# Fitting a minibinder to the surface of Cas1

Let us begin with the surface to be covered. On the CRISPR-associated endonuclease Cas1 from Arachnia propionica, it was a mostly helical face, with some strand and loop, that mixed nonpolar and charged side chains. The binder had 85 residues and three helices. All structures and changes in binding described here were predicted, not measured.

The target: MAFTVRSKQPPRDVLNAALSFLYTILLGECVTALGATGLDPDMGVLHADHDTRPSLALDLMEEFRPLVVDHVVVTAARKHVLTASHGREVADKGGIFLTAAGRELMLDAYERRMLTCVAGALDDFRSTRRGHLYQQAQRLRAAIMDPEQKWTGLAWR

The starting binder: MDEEREEFLRLFRRALVRFGVDPNGRVVEDDPDAREFASLILDAMRAALRFVESRGPASGRRRFRELVDALRRLYRFLLRVAREE

Each step modified the current lead, the best design up to that point, and was judged against it. Replacements were always in the binder.

## 1. Positions 23 and 44

Glutamate in place of Pro23, with aspartate in place of Ala44, ranked worse. Pro23 had rested against target Ser20 and Thr24, and Ala44 had grazed target Val31. The variant could not be placed reliably. Acids may have suited these uncharged neighbours poorly, and the starting design remained the current lead.

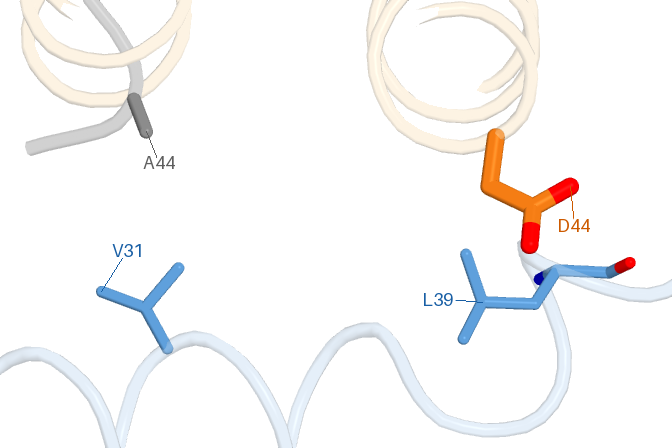
Aspartate (new, orange) in place of Ala44 (old, gray), overlaid on the earlier pose beside target Val31 and Leu39 (blue). The close-ups each come from a single predicted structure, whose polar contacts are dashed; the text follows the consensus of the predictions, so the two can differ.

## 2. Positions 5 and 28

With valine in place of Arg5 and alanine in place of Val28, predicted binding was far stronger. Position 5, in the first helix, exchanged target Thr32 and Tyr134 for Ala36, a plausible partner for a compact nonpolar group. In the loop, Val28 had only brushed target Arg88, whereas Ala28 made a backbone hydrogen bond to it and met target Phe97. Either replacement could have been responsible, and both were carried forward.

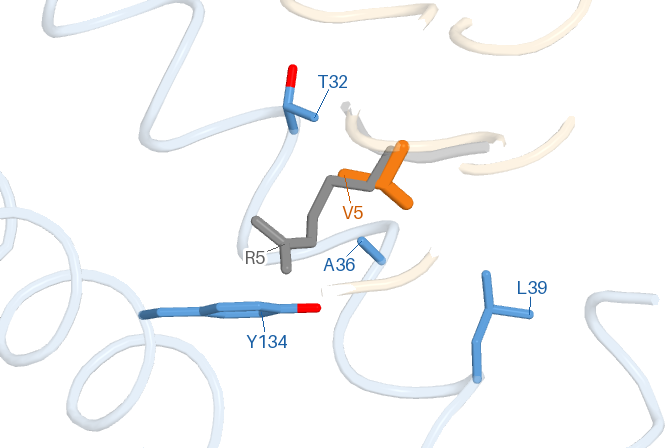
Valine in place of Arg5, among target Thr32, Ala36, Leu39 and Tyr134.

## 3. Positions 12 and 20

Asparagine in place of Phe12, with tyrosine in place of Gly20, greatly underperformed in silico. Phe12 had covered target Gly28, where the absence of a side chain leaves room for a ring, and asparagine found no lasting partner. Tyr20 added packing against target Phe21, Phe97 and Arg103, but this apparently could not offset the losses.

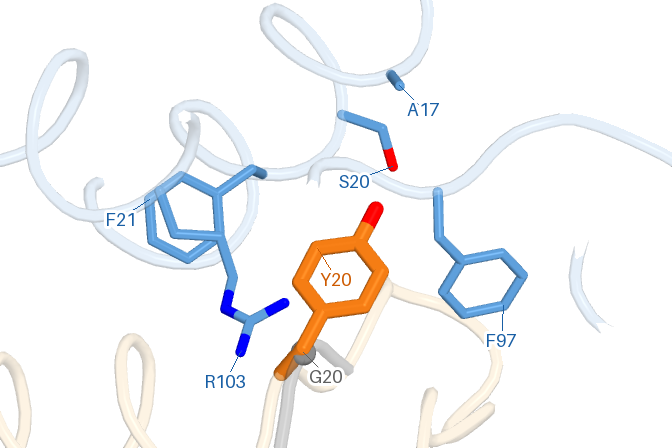
Tyrosine in place of Gly20, near target Phe21, Phe97 and Arg103.

## 4. Position 51

Alanine in place of Phe51 reduced predicted binding. From the second helix, the ring had lain against target Arg141, Ile144 and Met145, while alanine scarcely reached Ile144. A methyl group was probably too small to cover this largely nonpolar patch.

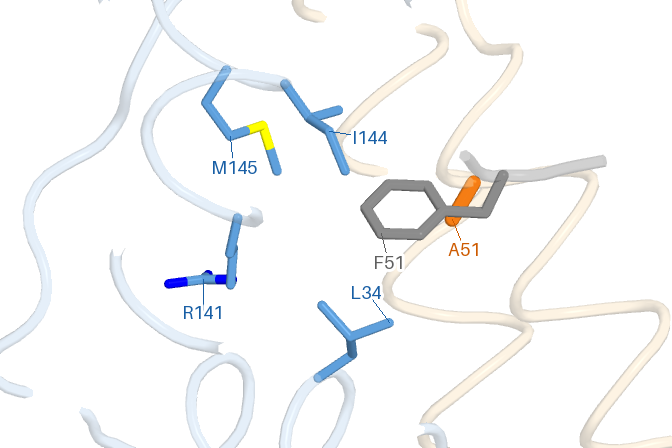
Alanine in place of Phe51, facing target Arg141, Ile144 and Met145.

## 5. Positions 5 and 67

Glutamine in place of Val5, with phenylalanine in place of Leu67, ranked far worse. Val5 had touched target Ala36, and Leu67, in the third helix, target Leu34 and Gly35. No trustworthy arrangement emerged, so added polarity at one site and crowding at the other were only possible explanations.

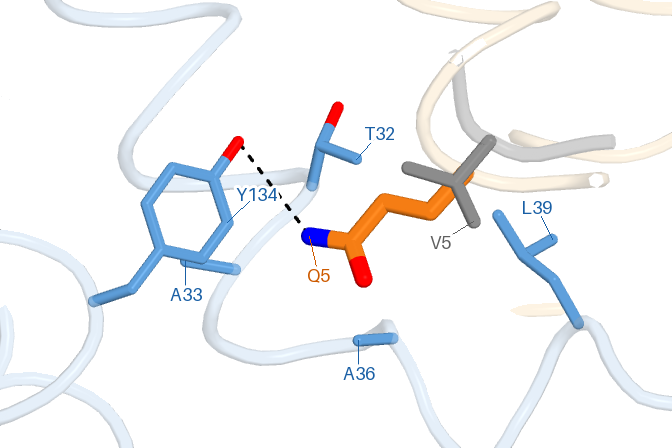
Glutamine in place of Val5, near target Thr32, Ala36 and Tyr134.

## 6. Position 57

Glycine in place of Pro57 left predicted binding essentially unchanged. Proline had skimmed target Ile144 and Met145, and glycine just reached target Pro147. Such marginal contacts presumably mattered little, and the current lead kept its proline.

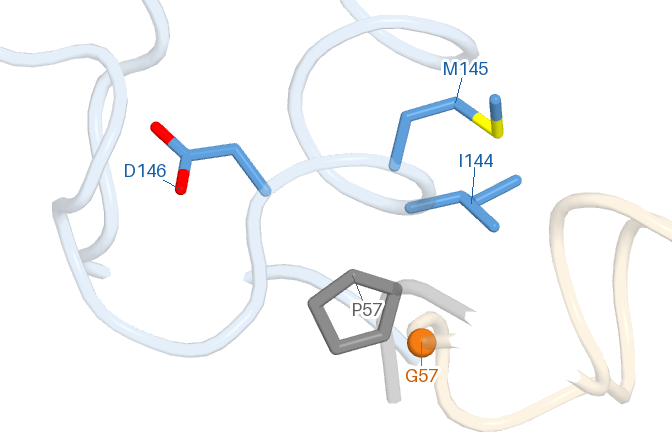
Glycine in place of Pro57, beside target Ile144, Met145 and Asp146.

## 7. Positions 18 and 26

Aspartate in place of Arg18, with tyrosine in place of Arg26, was computed to be unfavorable. Position 18 lost its backbone hydrogen bond to target Arg103. Tyr26 still met target Phe97 and added Lys93, but lacked arginine's hydrogen bond to the backbone of target Gly94. The extra packing seemingly did not repay the lost bonds.

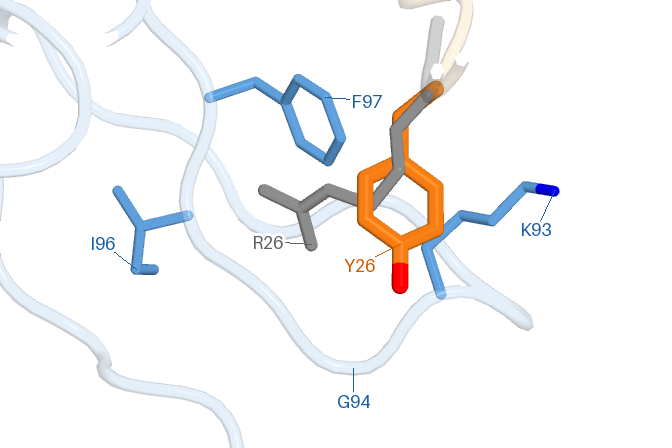
Tyrosine in place of Arg26, with target Lys93, Gly94 and Phe97.

## 8. Positions 5 and 60

With glutamate in place of Val5 and arginine in place of Gly60, predicted binding was far weaker. Glu5 stayed against target Ala36, and Arg60 gained a hydrogen bond to the backbone of target Ile144. However, binder Phe51 and Phe64 both lost target Arg141, and Phe64 also lost Met145. The long arginine may have disturbed those rings, or a charge at position 5 may have been costly.

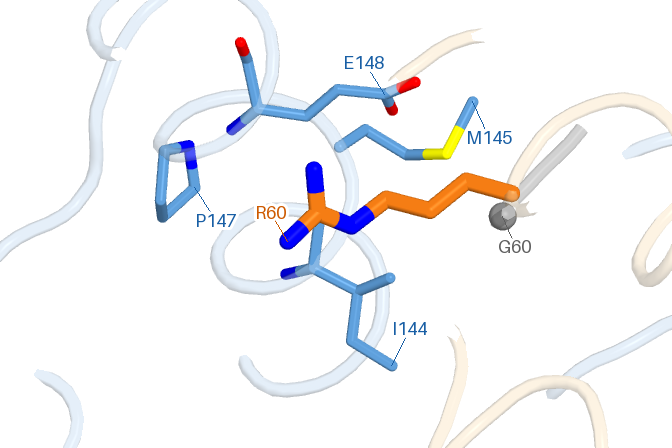
Arginine in place of Gly60, near target Ile144, Met145 and Pro147.

## 9. Positions 17 and 44

Asparagine in place of Val17, with tryptophan in place of Ala44, ranked far worse. Val17 had nestled against target Arg103, Glu104 and Leu107, with a backbone hydrogen bond to Arg103. The variant's placement was uncertain. Asparagine may have spoiled that packing, or tryptophan may have been too bulky beside target Val31.

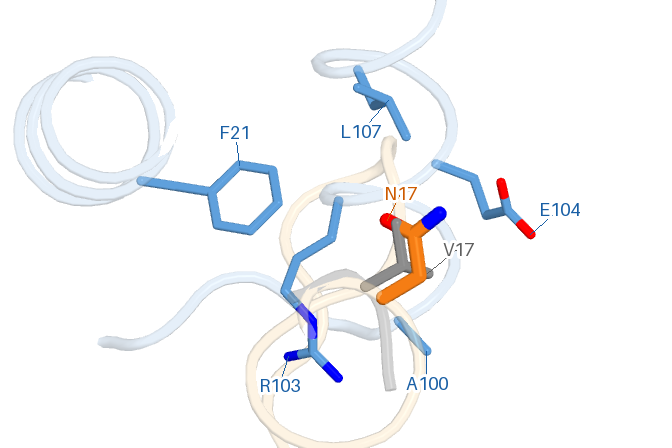
Asparagine in place of Val17, overlaid on the earlier pose near target Arg103, Glu104 and Leu107.

## 10. Positions 2 and 27

Serine in place of Asp2, with arginine in place of Val27, improved predicted binding. Asp2 had lacked a stable partner, whereas serine hydrogen-bonded to target Asp40 and touched Met43. Val27 had lightly met target Lys93 and Phe97, and arginine put a like charge near that lysine. A hydroxyl replacing an acid near Asp40 looked the likelier benefit, but neither replacement was tested alone. Both entered the current lead.

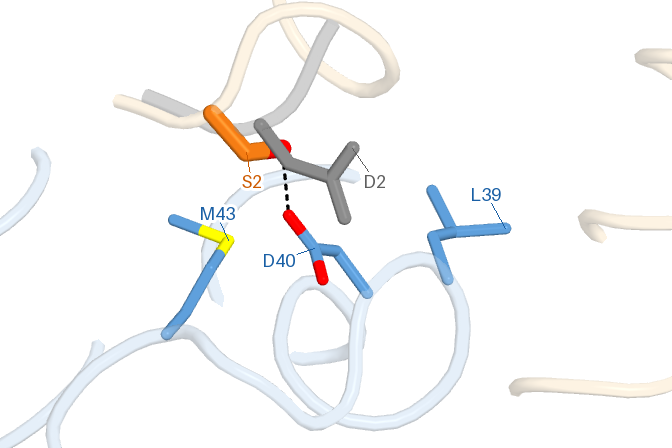
Serine in place of Asp2, beside target Leu39, Asp40 and Met43.

## 11. Position 9

Lysine in place of Leu9 sharply reduced predicted binding. Leucine had pressed against target Glu29 and Thr32. You might expect lysine to pair with that glutamate, yet no dependable complex was obtained. The position probably needed nonpolar packing more than an opposite charge.

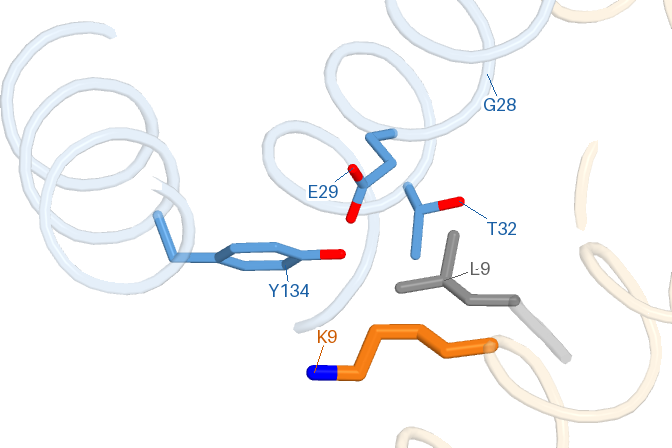
Lysine in place of Leu9, near target Glu29, Thr32 and Tyr134.

## 12. Positions 1 and 64

Isoleucine in place of Met1, with methionine in place of Phe64, underperformed in silico by a wide margin. Position 1 kept target Tyr134 but lost Arg130. Phe64 had spanned target Gly35, Arg141 and Met145, while methionine held only Arg141, perhaps for want of a broad ring. Binder Ser2 also lost its hydrogen bond to target Asp40.

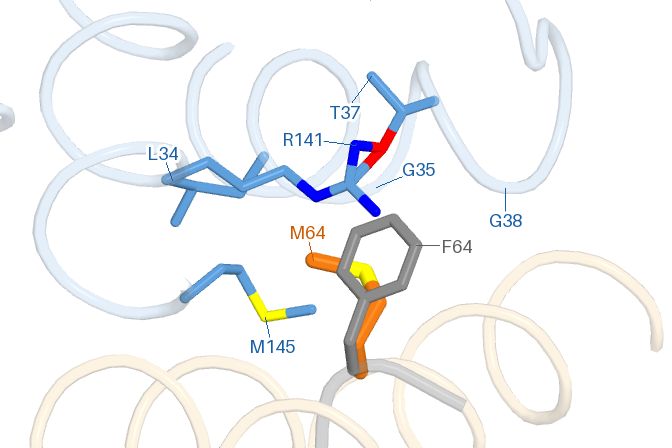
Methionine in place of Phe64, among target Gly35, Arg141 and Met145.

## 13. Position 16

With asparagine in place of Leu16, predicted binding was about the same. Asparagine retained leucine's contacts with target Phe21 and Ile25, though not Thr24. Its similar size may have sufficed, but the replacement was not kept.

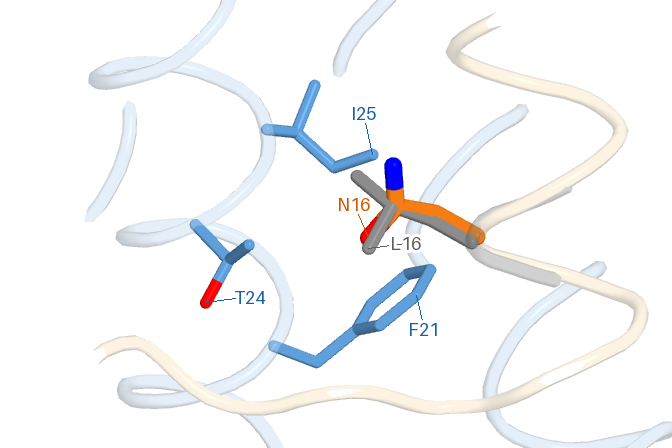
Asparagine in place of Leu16, facing target Phe21, Thr24 and Ile25.

## 14. Position 8

Aspartate in place of Phe8 was computed to be highly unfavorable. The ring had leaned on target Thr32, and the variant had no convincing position on the target. A short acid, costly to withdraw from water, was probably a poor substitute for that nonpolar surface.

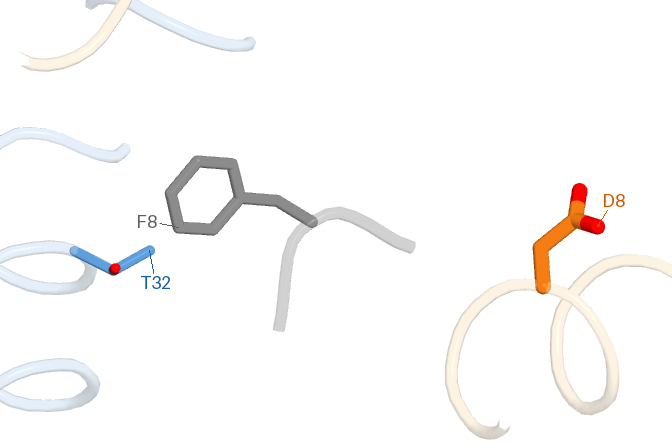
Aspartate in place of Phe8, overlaid on the earlier pose beside target Thr32.

## 15. Position 45

Phenylalanine in place of Met45 outperformed the current lead in silico. Methionine had packed only against target Leu27, whereas the ring also reached Thr24, Gly28 and Val31. It seemed to fill the space over the glycine, spanning successive turns of that helix. Although binder Ala28 lost its backbone hydrogen bond to target Arg88, the replacement was carried forward.

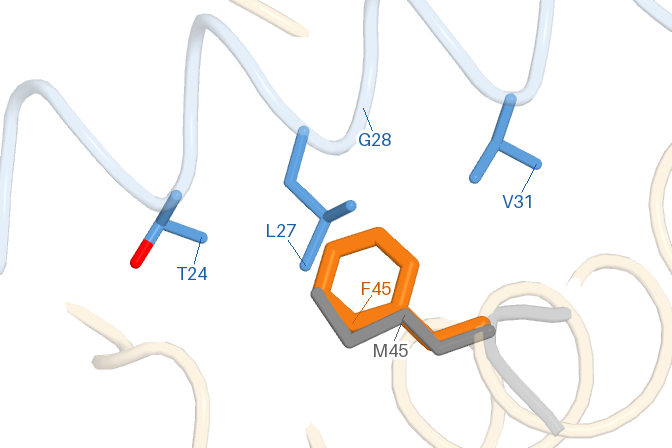
Phenylalanine in place of Met45, against target Thr24, Leu27, Gly28 and Val31.

## 16. Positions 29 and 30

Aspartate in place of Glu29, with glutamate in place of Asp30, gave weaker predicted binding. These binder loop residues had formed salt bridges with target Arg88 and Lys93, respectively. Both bridges disappeared, and Glu30 approached the like charge of target Asp92. Since net charge was conserved, side-chain reach probably mattered.

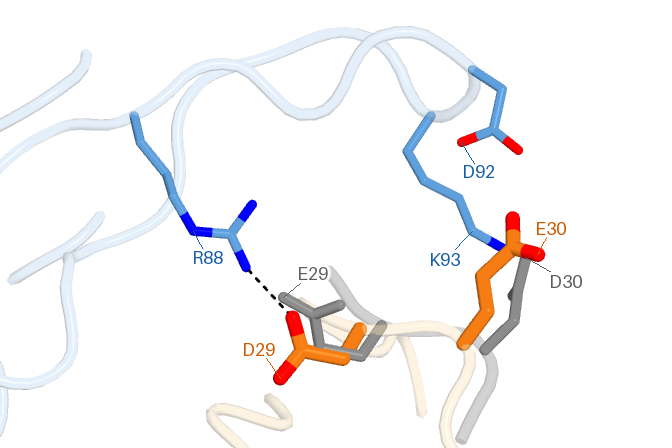
Aspartate in place of Glu29 and glutamate in place of Asp30, near target Arg88, Asp92 and Lys93.

## 17. Positions 14 and 72

Histidine in place of Arg14, with tyrosine in place of Arg72, ranked far worse. Arg14 had made a salt bridge with target Glu104, and Arg72 a hydrogen bond to the backbone of target Gly38. The rings may have been unable to reproduce these, though the modelled complex was too uncertain to tell.

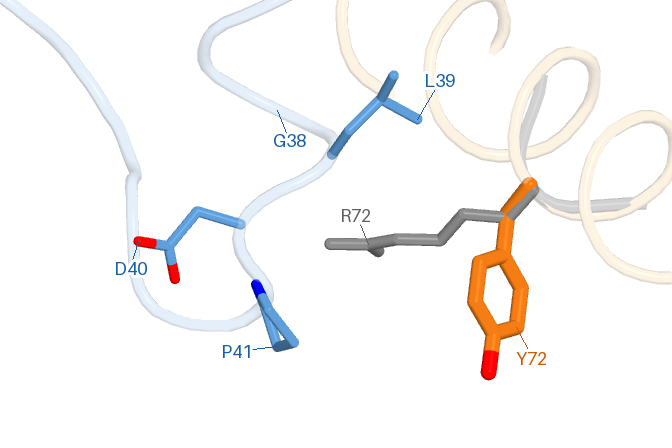
Tyrosine in place of Arg72, overlaid on the earlier pose near target Gly38, Leu39 and Asp40.

## What this surface asked of a binder

The best design came from step 15 and carried Ser2, Val5, Arg27, Ala28 and Phe45. It ranked far better than the start, with a confidently predicted interface.

Its sequence: MSEEVEEFLRLFRRALVRFGVDPNGRRAEDDPDAREFASLILDAFRAALRFVESRGPASGRRRFRELVDALRRLYRFLLRVAREE

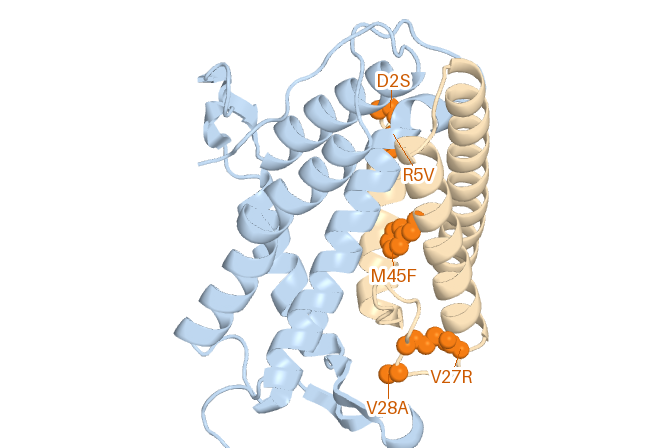
The final complex, with the target pale blue, the binder pale orange and side chains that differ from the start as orange spheres.

The predictions favored nonpolar cover for the target helix around Gly28 and Thr32, supplied by binder Phe8, Leu9 and Phe45, and a large side chain, Phe51, against target Ile144 and Met145. Single replacements supported each of these. Paired replacements suggested, less firmly, rings at binder positions 12 and 64, valines at 5 and 17, and small residues at 2, 28 and 44.

Around that core, the predictions favored polar groups of suitable reach: binder Glu29 and Asp30 for target Arg88 and Lys93, and perhaps arginines at 14 and 72. Positions 16 and 57 tolerated the replacements tried. The predictions argued against putting charge into the nonpolar contacts, shrinking the aromatic side chains, or treating aspartate and glutamate as interchangeable.